The binder covers a patch of helices and loops on its target, a glutathione S-transferase N-terminal domain-containing protein from Sphingomonadaceae. Exposed hydrophobic side chains lie there among charged and polar ones.

Target sequence: MNMSEFRPVLYLKASCPFCLKVAAFLCEADLLDGCDMREFWPGDEREQPIRAELAAHLETVTLPAMQYAPDAYMTESDAIIQHFAEQSGIDPDALPFFQYVVSGPMRRMREQFMEIRRLSQEAVPVA

Starting design, an 81-residue minibinder: SLKVQRDKLIEAAFFIADMGDKELEDFARRQGKSEEFIRLAREFLEAVRQGKVKEAVASLTEEELRDVALFFVDLLMADDQ

Co-folded model of the target and the binder:
């Protein structure tokens, strides 16, 4: 038992909508200041060191990612949000700004990507 | 329809513009894409970065459109799963 809890390290790729979702939750839940944030833009000097660190602990490196204990890492935006929700007792469904983001702009974006995927996977007519 | 698919890819270009070249190449090779496809995808990404999205989308054949659109959507979605 440690009276000082481990400070999570959150790894974010700039302009990633899934990283935005995590940040939006943590900001509204007032949990952001309890995290160490490590961000990169694709191609900048921070990207390769961050990906190399994550590759030592994850079979597949994806963002967002989090180190939540000295040798424990996780990925997937919804799993990261659930981890914090369980620890804090904060219900993401009760956060109005977060719900607006997820049910509005993020939902529309996901629907557009899924429609592109669907259209690309339809059988090609004989031409 | 092709017009719908082209319009949707144009709309998605906003998210595509920030992809890294190495990220694109690594993902494409993991999917077993040919070097010819990788060149096409990189040229498309570069055209998007230069604000030539409509021209880039219009220049794709029907088959290229499906392949490029699927590839970039899969790449955009890869970070969450």
């Amino acid at each position: 038992m440690n009276m000082s809890e481990f400070r999570p390290v959150l790894y974010l790729k700039a302009s990633c909508p899934f990283c935005l979702k995590v940040a939006a939750f943590l900001c509204e839940a007032d949990l952001l200041d309890g995290c160490d944030m490590r961000e990169f833009w694709p191609g900048d000097e921070r990207e390769q060191p961050i990906r190399a660190e994550l590759a030592a602990h994850l079979e597949t490196v994806t963002l967002p990612a989090m180190q939540y204990a000295p040798d424990a890492y996780m990925t997937e935006s919804d799993a990261i949000i659930q981890h914090f929700a369980e620890q804090s007792g904060i219900d993401p469904d009760a956060l109005p700004f977060f719900q607006y983001v997820v049910s509005g702009p993020m939902r529309r974006m996901r629907e557009q990507f899924m429609e592109i995927r669907r259209l690309s996977q339809e059988a090609v007519p004989v031409a | 329809s092709l017009k719908v698919q082209r319009d949707k890819l144009i709309e998605a270009a906003f998210f595509i513009a920030d992809m890294g070249d190495k990220e694109l190449e690594d993902f494409a090779r993991r999917q077993g894409k040919s070097e010819e496809f990788i060149r096409l995808a990189r040229e498309f990404l570069e055209a998007v970065r230069q604000g030539k999205v409509k021209e880039a989308v219009a220049s794709l054949t029907e088959e290229e459109l499906r392949d490029v659109a699927l590839f970039f959507v899969d790449l955009l979605m890869a970070d969450d799963q």

One side of the patch is a helical stretch bearing the target's M109, Q112, F113, I116 and R117. The other includes its K13, F18, T62 and S77. The binder meets them mainly with helix 1, helix 5 and its C-terminal tail. Every structure and outcome here comes from computation, with nothing measured in a lab. Each trial edits the running best, which at first is the starting design.

## Trial 1: D80N

Q: In the binder's tail, D80 rests against target F18 and hydrogen-bonds to the side chain and backbone of target S77. What does D80N do?

A: It is predicted to impair binding, and the variant cannot be placed reliably on the target. Asparagine has a similar size but no charge, so the hydrogen bonds may depend on a carboxylate.

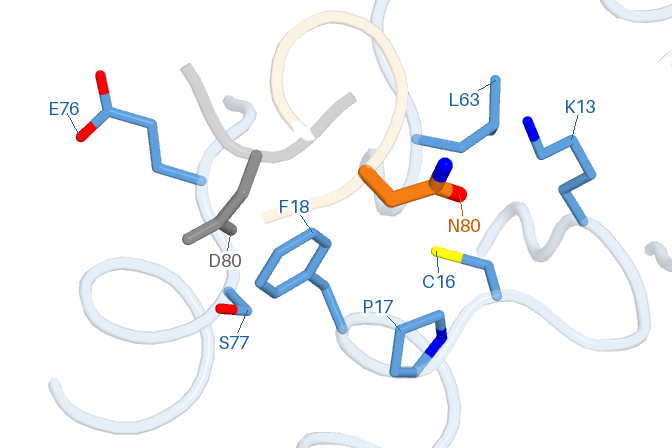
D80N laid onto the earlier pose, with the old side chain gray, the new one orange, and target residues including F18 and S77 blue. Each close-up shows one of several predicted models, with close polar atoms joined by dashes; some don't hold up in repeat predictions, and the text doesn't count them.

## Trial 2: D18Q and D80S

Q: D18Q lengthens a helix 1 residue touching target S15, while D80S shortens the tail's link to target S77. How does the pair fare?

A: The variant is a poorer predicted binder, with no dependable pose. Serine may be unable to replace the aspartate's hydrogen bonds, though the two effects cannot be separated.

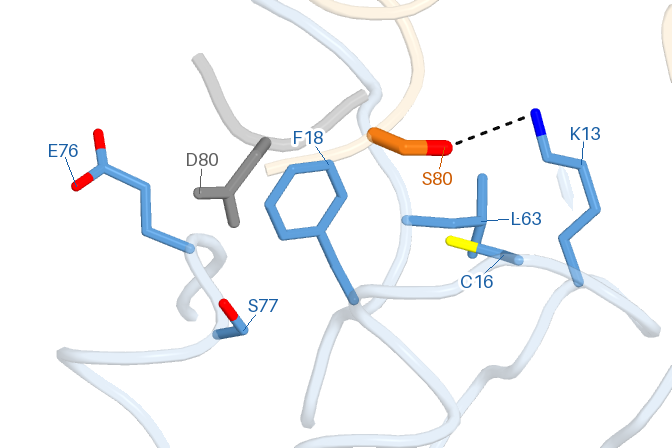
D80S near target F18, E76 and S77.

## Trial 3: A69T and L76P

Q: On binder helix 5, A69 grazes target I116 and S120, and L76 lies against target F113. What follows from A69T with L76P?

A: The pair is computed to be unfavorable, and the binder's placement becomes uncertain. Proline lacks the backbone NH that a helix uses for hydrogen bonding, making it the likelier, though unproven, cause.

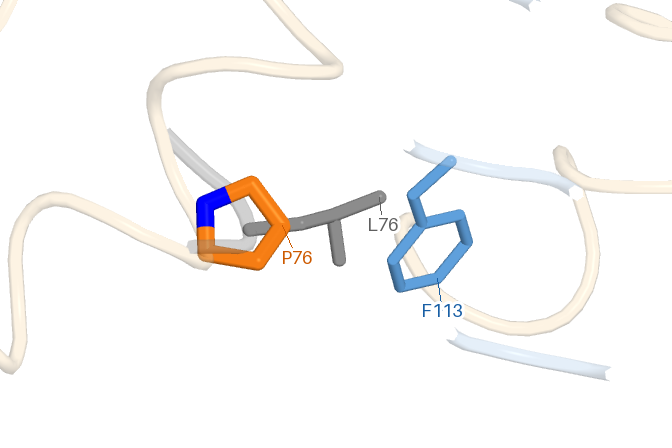
L76P laid onto the earlier pose, beside target F113.

## Trial 4: D74W

Q: D74, on binder helix 5, forms a salt bridge with target R117. What is the effect of D74W?

A: It is predicted to impair binding, and no clear pose emerges. Tryptophan probably costs the charge pairing and adds bulk that is hard to accommodate.

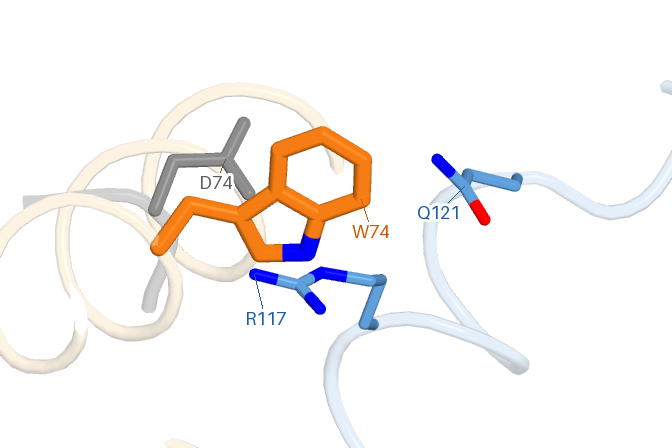
D74W laid onto the earlier pose, near target R117 and Q121.

## Trial 5: D74E

Q: D74E lengthens that same partner of target R117 by one carbon. What happens?

A: Predicted binding is about the same, and the running best keeps D74. The salt bridge survives, although binder V73 loses contact with target R117. Charge seems to matter more here than exact length.

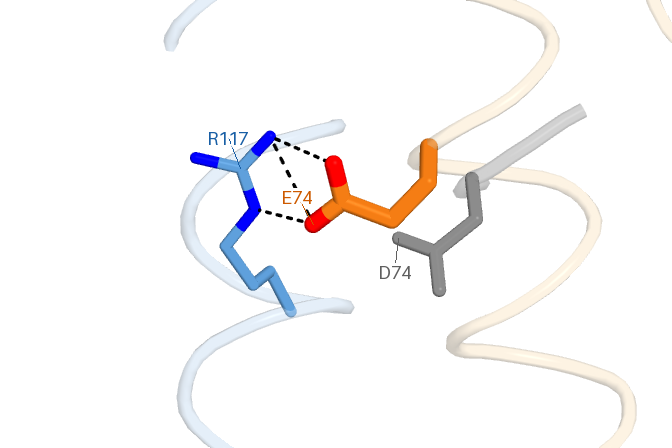
D74E beside target R117.

## Trial 6: Q5E and R66E

Q: Binder Q5, on helix 1, touches target L119, and binder R66, on helix 5, touches target V124. Both hydrogen-bond to target S120. What do Q5E and R66E do?

A: Together they are computed to be unfavorable, leaving the pose unresolved. Added negative charge may suit this uncharged end of the target helix poorly, but either edit could be responsible.

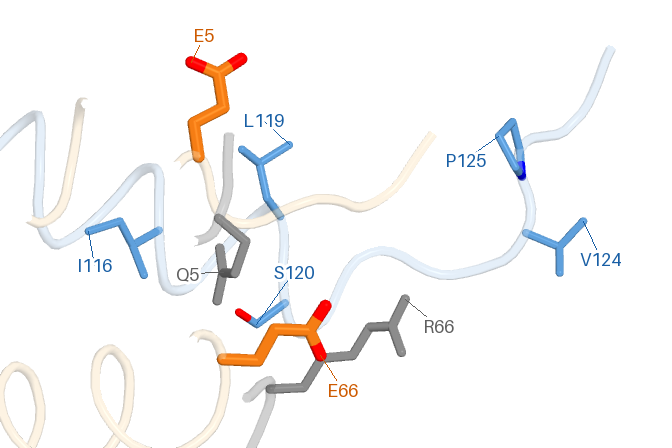
R66E and Q5E around target L119, S120 and V124.

## Trial 7: F15I and L70N

Q: F15, on binder helix 1, sits against target M109 and F113, while L70, on binder helix 5, leans on target R117. How do F15I and L70N fare?

A: They make a poorer predicted binder that cannot be positioned with confidence. One edit removes an aromatic ring and the other turns a hydrophobic residue polar, so both could weaken packing.

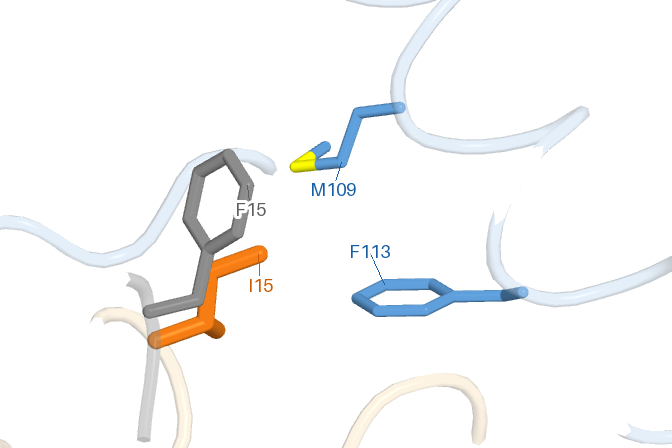
F15I beside target M109 and F113.

## Trial 8: D80L and Q81Y

Q: In the binder's tail, D80 contacts target F18 and S77, and Q81 brushes target E76. What comes of D80L with Q81Y?

A: The pair is predicted to impair binding and yields no reliable pose. Leucine's side chain cannot hydrogen-bond. All the replacements at position 80 fit a preference for aspartate, although only D80N is tested alone.

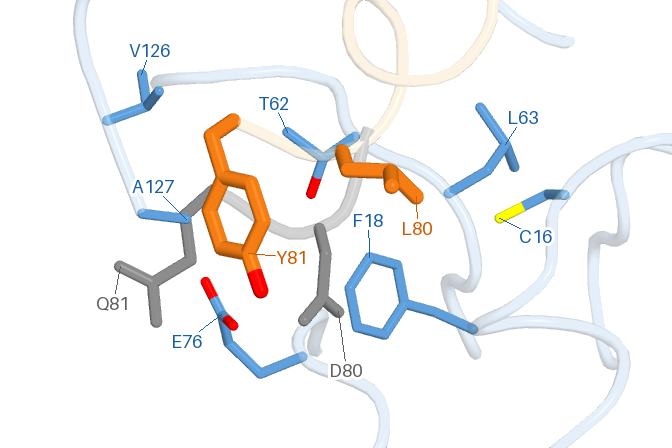
D80L and Q81Y near target F18, T62 and E76.

## Trial 9: K8F and D18Q

Q: On binder helix 1, K8 hydrogen-bonds to target Q112 and touches target E115 and I116, while D18 meets target S15. What do K8F and D18Q do?

A: The variant is a far better predicted binder and becomes the running best, carrying both edits forward. F8 nestles against target Q112, F113 and I116, and Q18 reaches target W41 as well as S15. Binder V4 gains contact with target Q112, E115 and I116, while binder Q5 loses its contacts and binder F15 leaves target F113. The ring plausibly suits the hydrophobic helix face and glutamine adds reach, but neither edit can be credited alone.

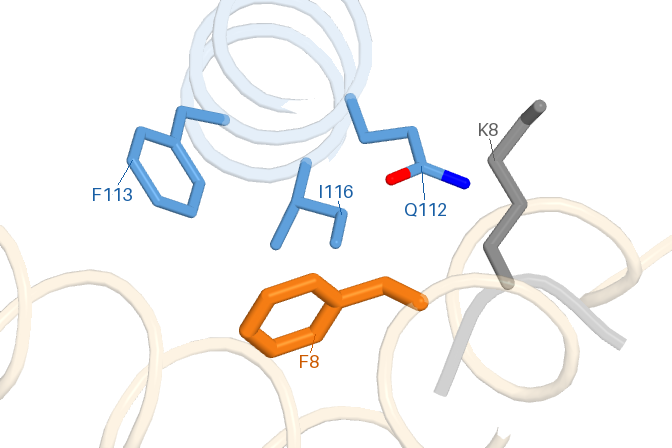
K8F with target Q112, F113 and I116, the old binder laid onto the new pose.

## Trial 10: M77E

Q: In the running best, M77 of helix 5 lies among target F18, F113 and R117. What does M77E do?

A: It is computed to be unfavorable. E77 forms a salt bridge with target R117 and still touches F113, but leaves F18. The binder's tail gains other contacts while losing its hydrogen bonds to target S77. The new charge pairing apparently does not repay these losses.

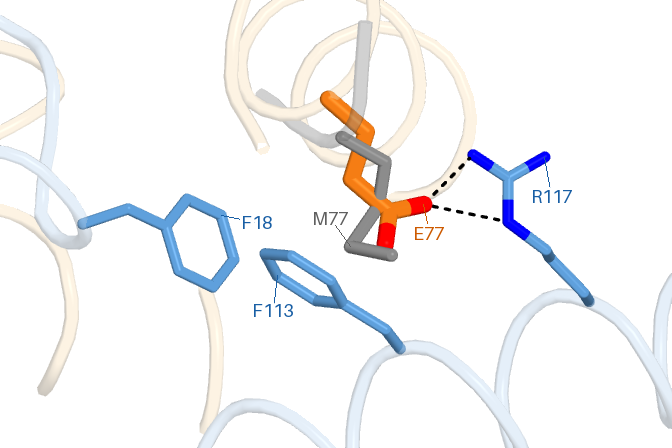
M77E among target F18, F113 and R117.

## Trial 11: E23H and A78S

Q: E23, on binder helix 2, forms a salt bridge with target K13, and A78, on binder helix 5, skims target T62. How do E23H and A78S fare?

A: They are predicted to impair binding. H23 makes no lasting target contact, S78 remains marginal, and the tail again trades its bonds to target S77 for other contacts. Losing the E23 salt bridge is a plausible cause, though it is not isolated.

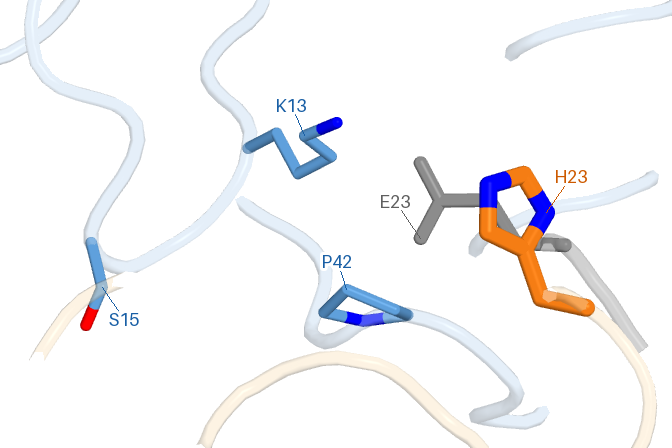
E23H near target K13, S15 and P42.

## Trial 12: E11V

Q: E11, on binder helix 1, now forms a salt bridge with target R108 and hydrogen-bonds to target Q112. What follows from E11V?

A: The result is a far poorer predicted binder with no trustworthy pose. Valine can make neither interaction, which suggests that E11 is an important polar anchor.

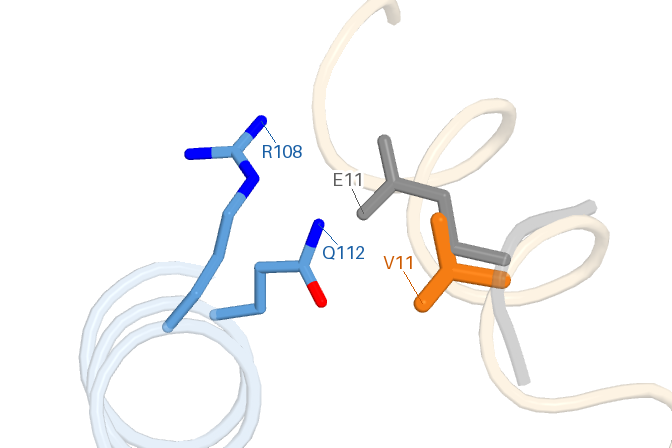
E11V beside target R108 and Q112.

## Trial 13: K54R

Q: K54, on binder helix 4, has no consistent contact with the target. What does K54R do?

A: Predicted binding is essentially unchanged, and the edit is not kept. Arginine also stays clear of the target, so this swap of like charges probably has little to act on.

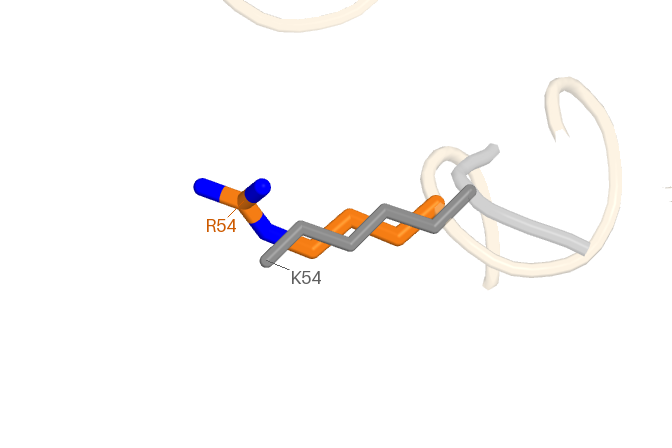
K54R, with no target residue near enough to draw.

## Trial 14: F15D and D79A

Q: Binder F15 now sits against target C16, P17, L20 and M109, and D79 in the binder's tail pairs with target K13. What happens with F15D and D79A?

A: They are computed to be strongly unfavorable, and the pose becomes uncertain. A charge in a hydrophobic site, a missing salt bridge, or both could account for this.

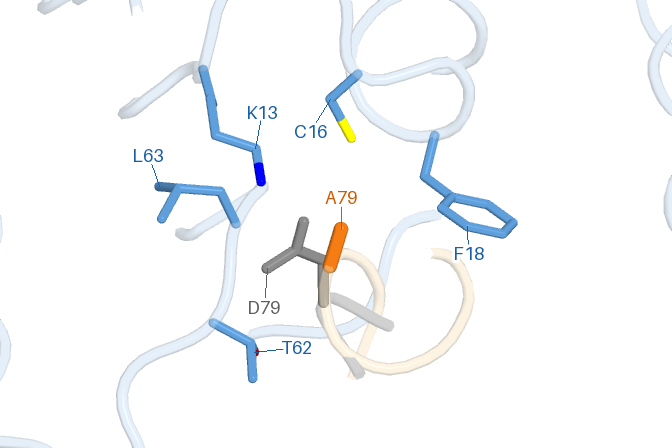
D79A near target K13, T62 and L63.

## Trial 15: V73Y

Q: V73, on binder helix 5, contacts target F113, I116 and R117. What is the effect of V73Y?

A: It is predicted to impair binding greatly. Y73 retains only target F113, and binder F8 and L76 both lose contact with that residue. Tyrosine is probably too large for this spot and disturbs the packing around it.

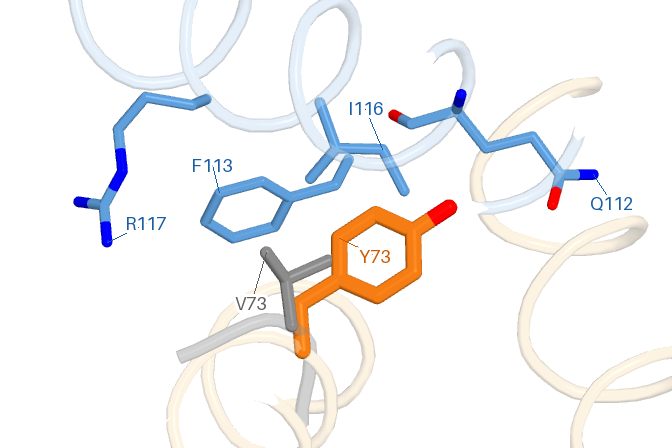
V73Y with target F113, I116 and R117.

## Trial 16: L76E and D79L

Q: Binder L76 rests on target P17 and F113, and binder D79 forms a salt bridge with target K13. How do L76E and D79L fare?

A: This is a much poorer predicted binder. E76 keeps the same neighbors, while L79 touches target K13 and forms a backbone hydrogen bond with target L63. Contact persists, but the chemistry seems mismatched: an acid faces nonpolar rings and a leucine faces a positive charge. Each edit's share is unknown.

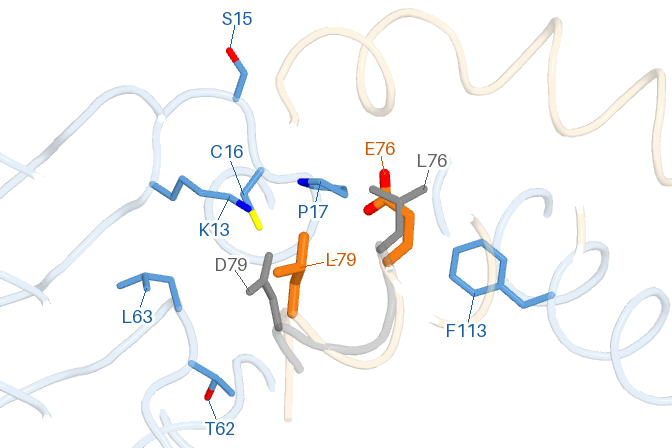
D79L and L76E among target K13, P17, L63 and F113.

## Trial 17: A12N

Q: A12, on binder helix 1, makes no lasting contact with the target. What does A12N do?

A: It is predicted to improve binding and joins the running best. N12 only grazes target M109 and Q112, while binder D79 gains a hydrogen bond to the backbone of target L63. These small changes do not clearly explain the gain.

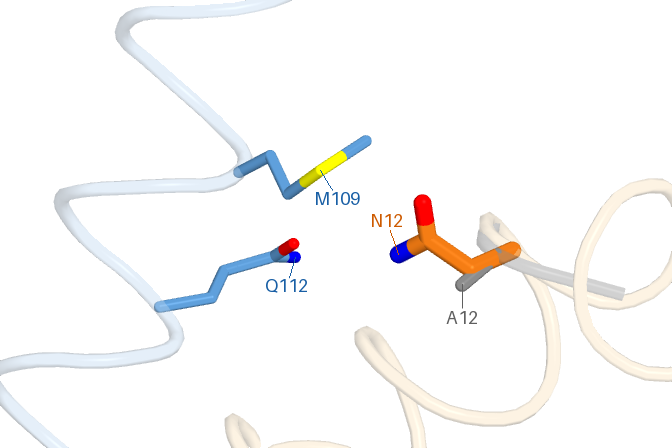
A12N near target M109 and Q112.

## What the target wants

The overall best carries K8F, A12N and D18Q, and is a far better predicted binder than the starting design.

Its sequence: SLKVQRDFLIENAFFIAQMGDKELEDFARRQGKSEEFIRLAREFLEAVRQGKVKEAVASLTEEELRDVALFFVDLLMADDQ

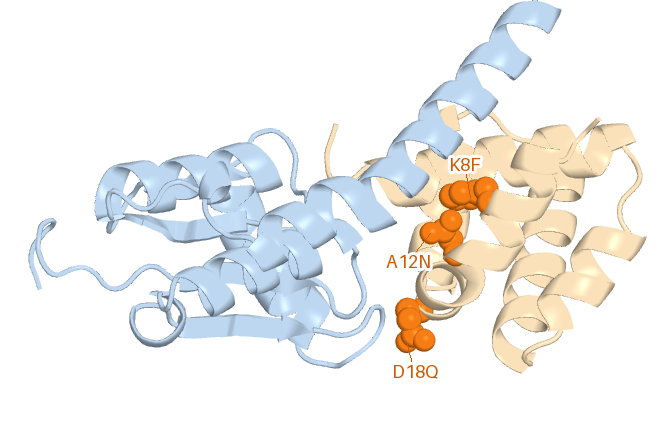
The whole final complex, with the target pale blue, the binder pale orange, and the side chains from K8F, A12N and D18Q as orange spheres.

The predictions favor a hydrophobic center. On binder helix 1, V4 and F8 cover the area around target I116, and F15 sits against target P17, L20 and M109. Binder helix 5 adds L70, a compact V73, L76 and M77. F8 is favored in combination with Q18, which reaches target W41, and binder N12 is favored for unclear reasons.

Around that center, the predictions favor acidic binder residues with specific partners: E11 for target R108 and Q112, E23 and D79 for target K13, aspartate or glutamate at position 74 for target R117, and D80 for target S77.

They disfavor removing those acids, placing charge at binder positions 15, 76 or 77, putting a large ring at 73, or introducing proline into helix 5. The evidence is clearest at positions 11, 73, 74, 77 and 80, where edits are tested alone.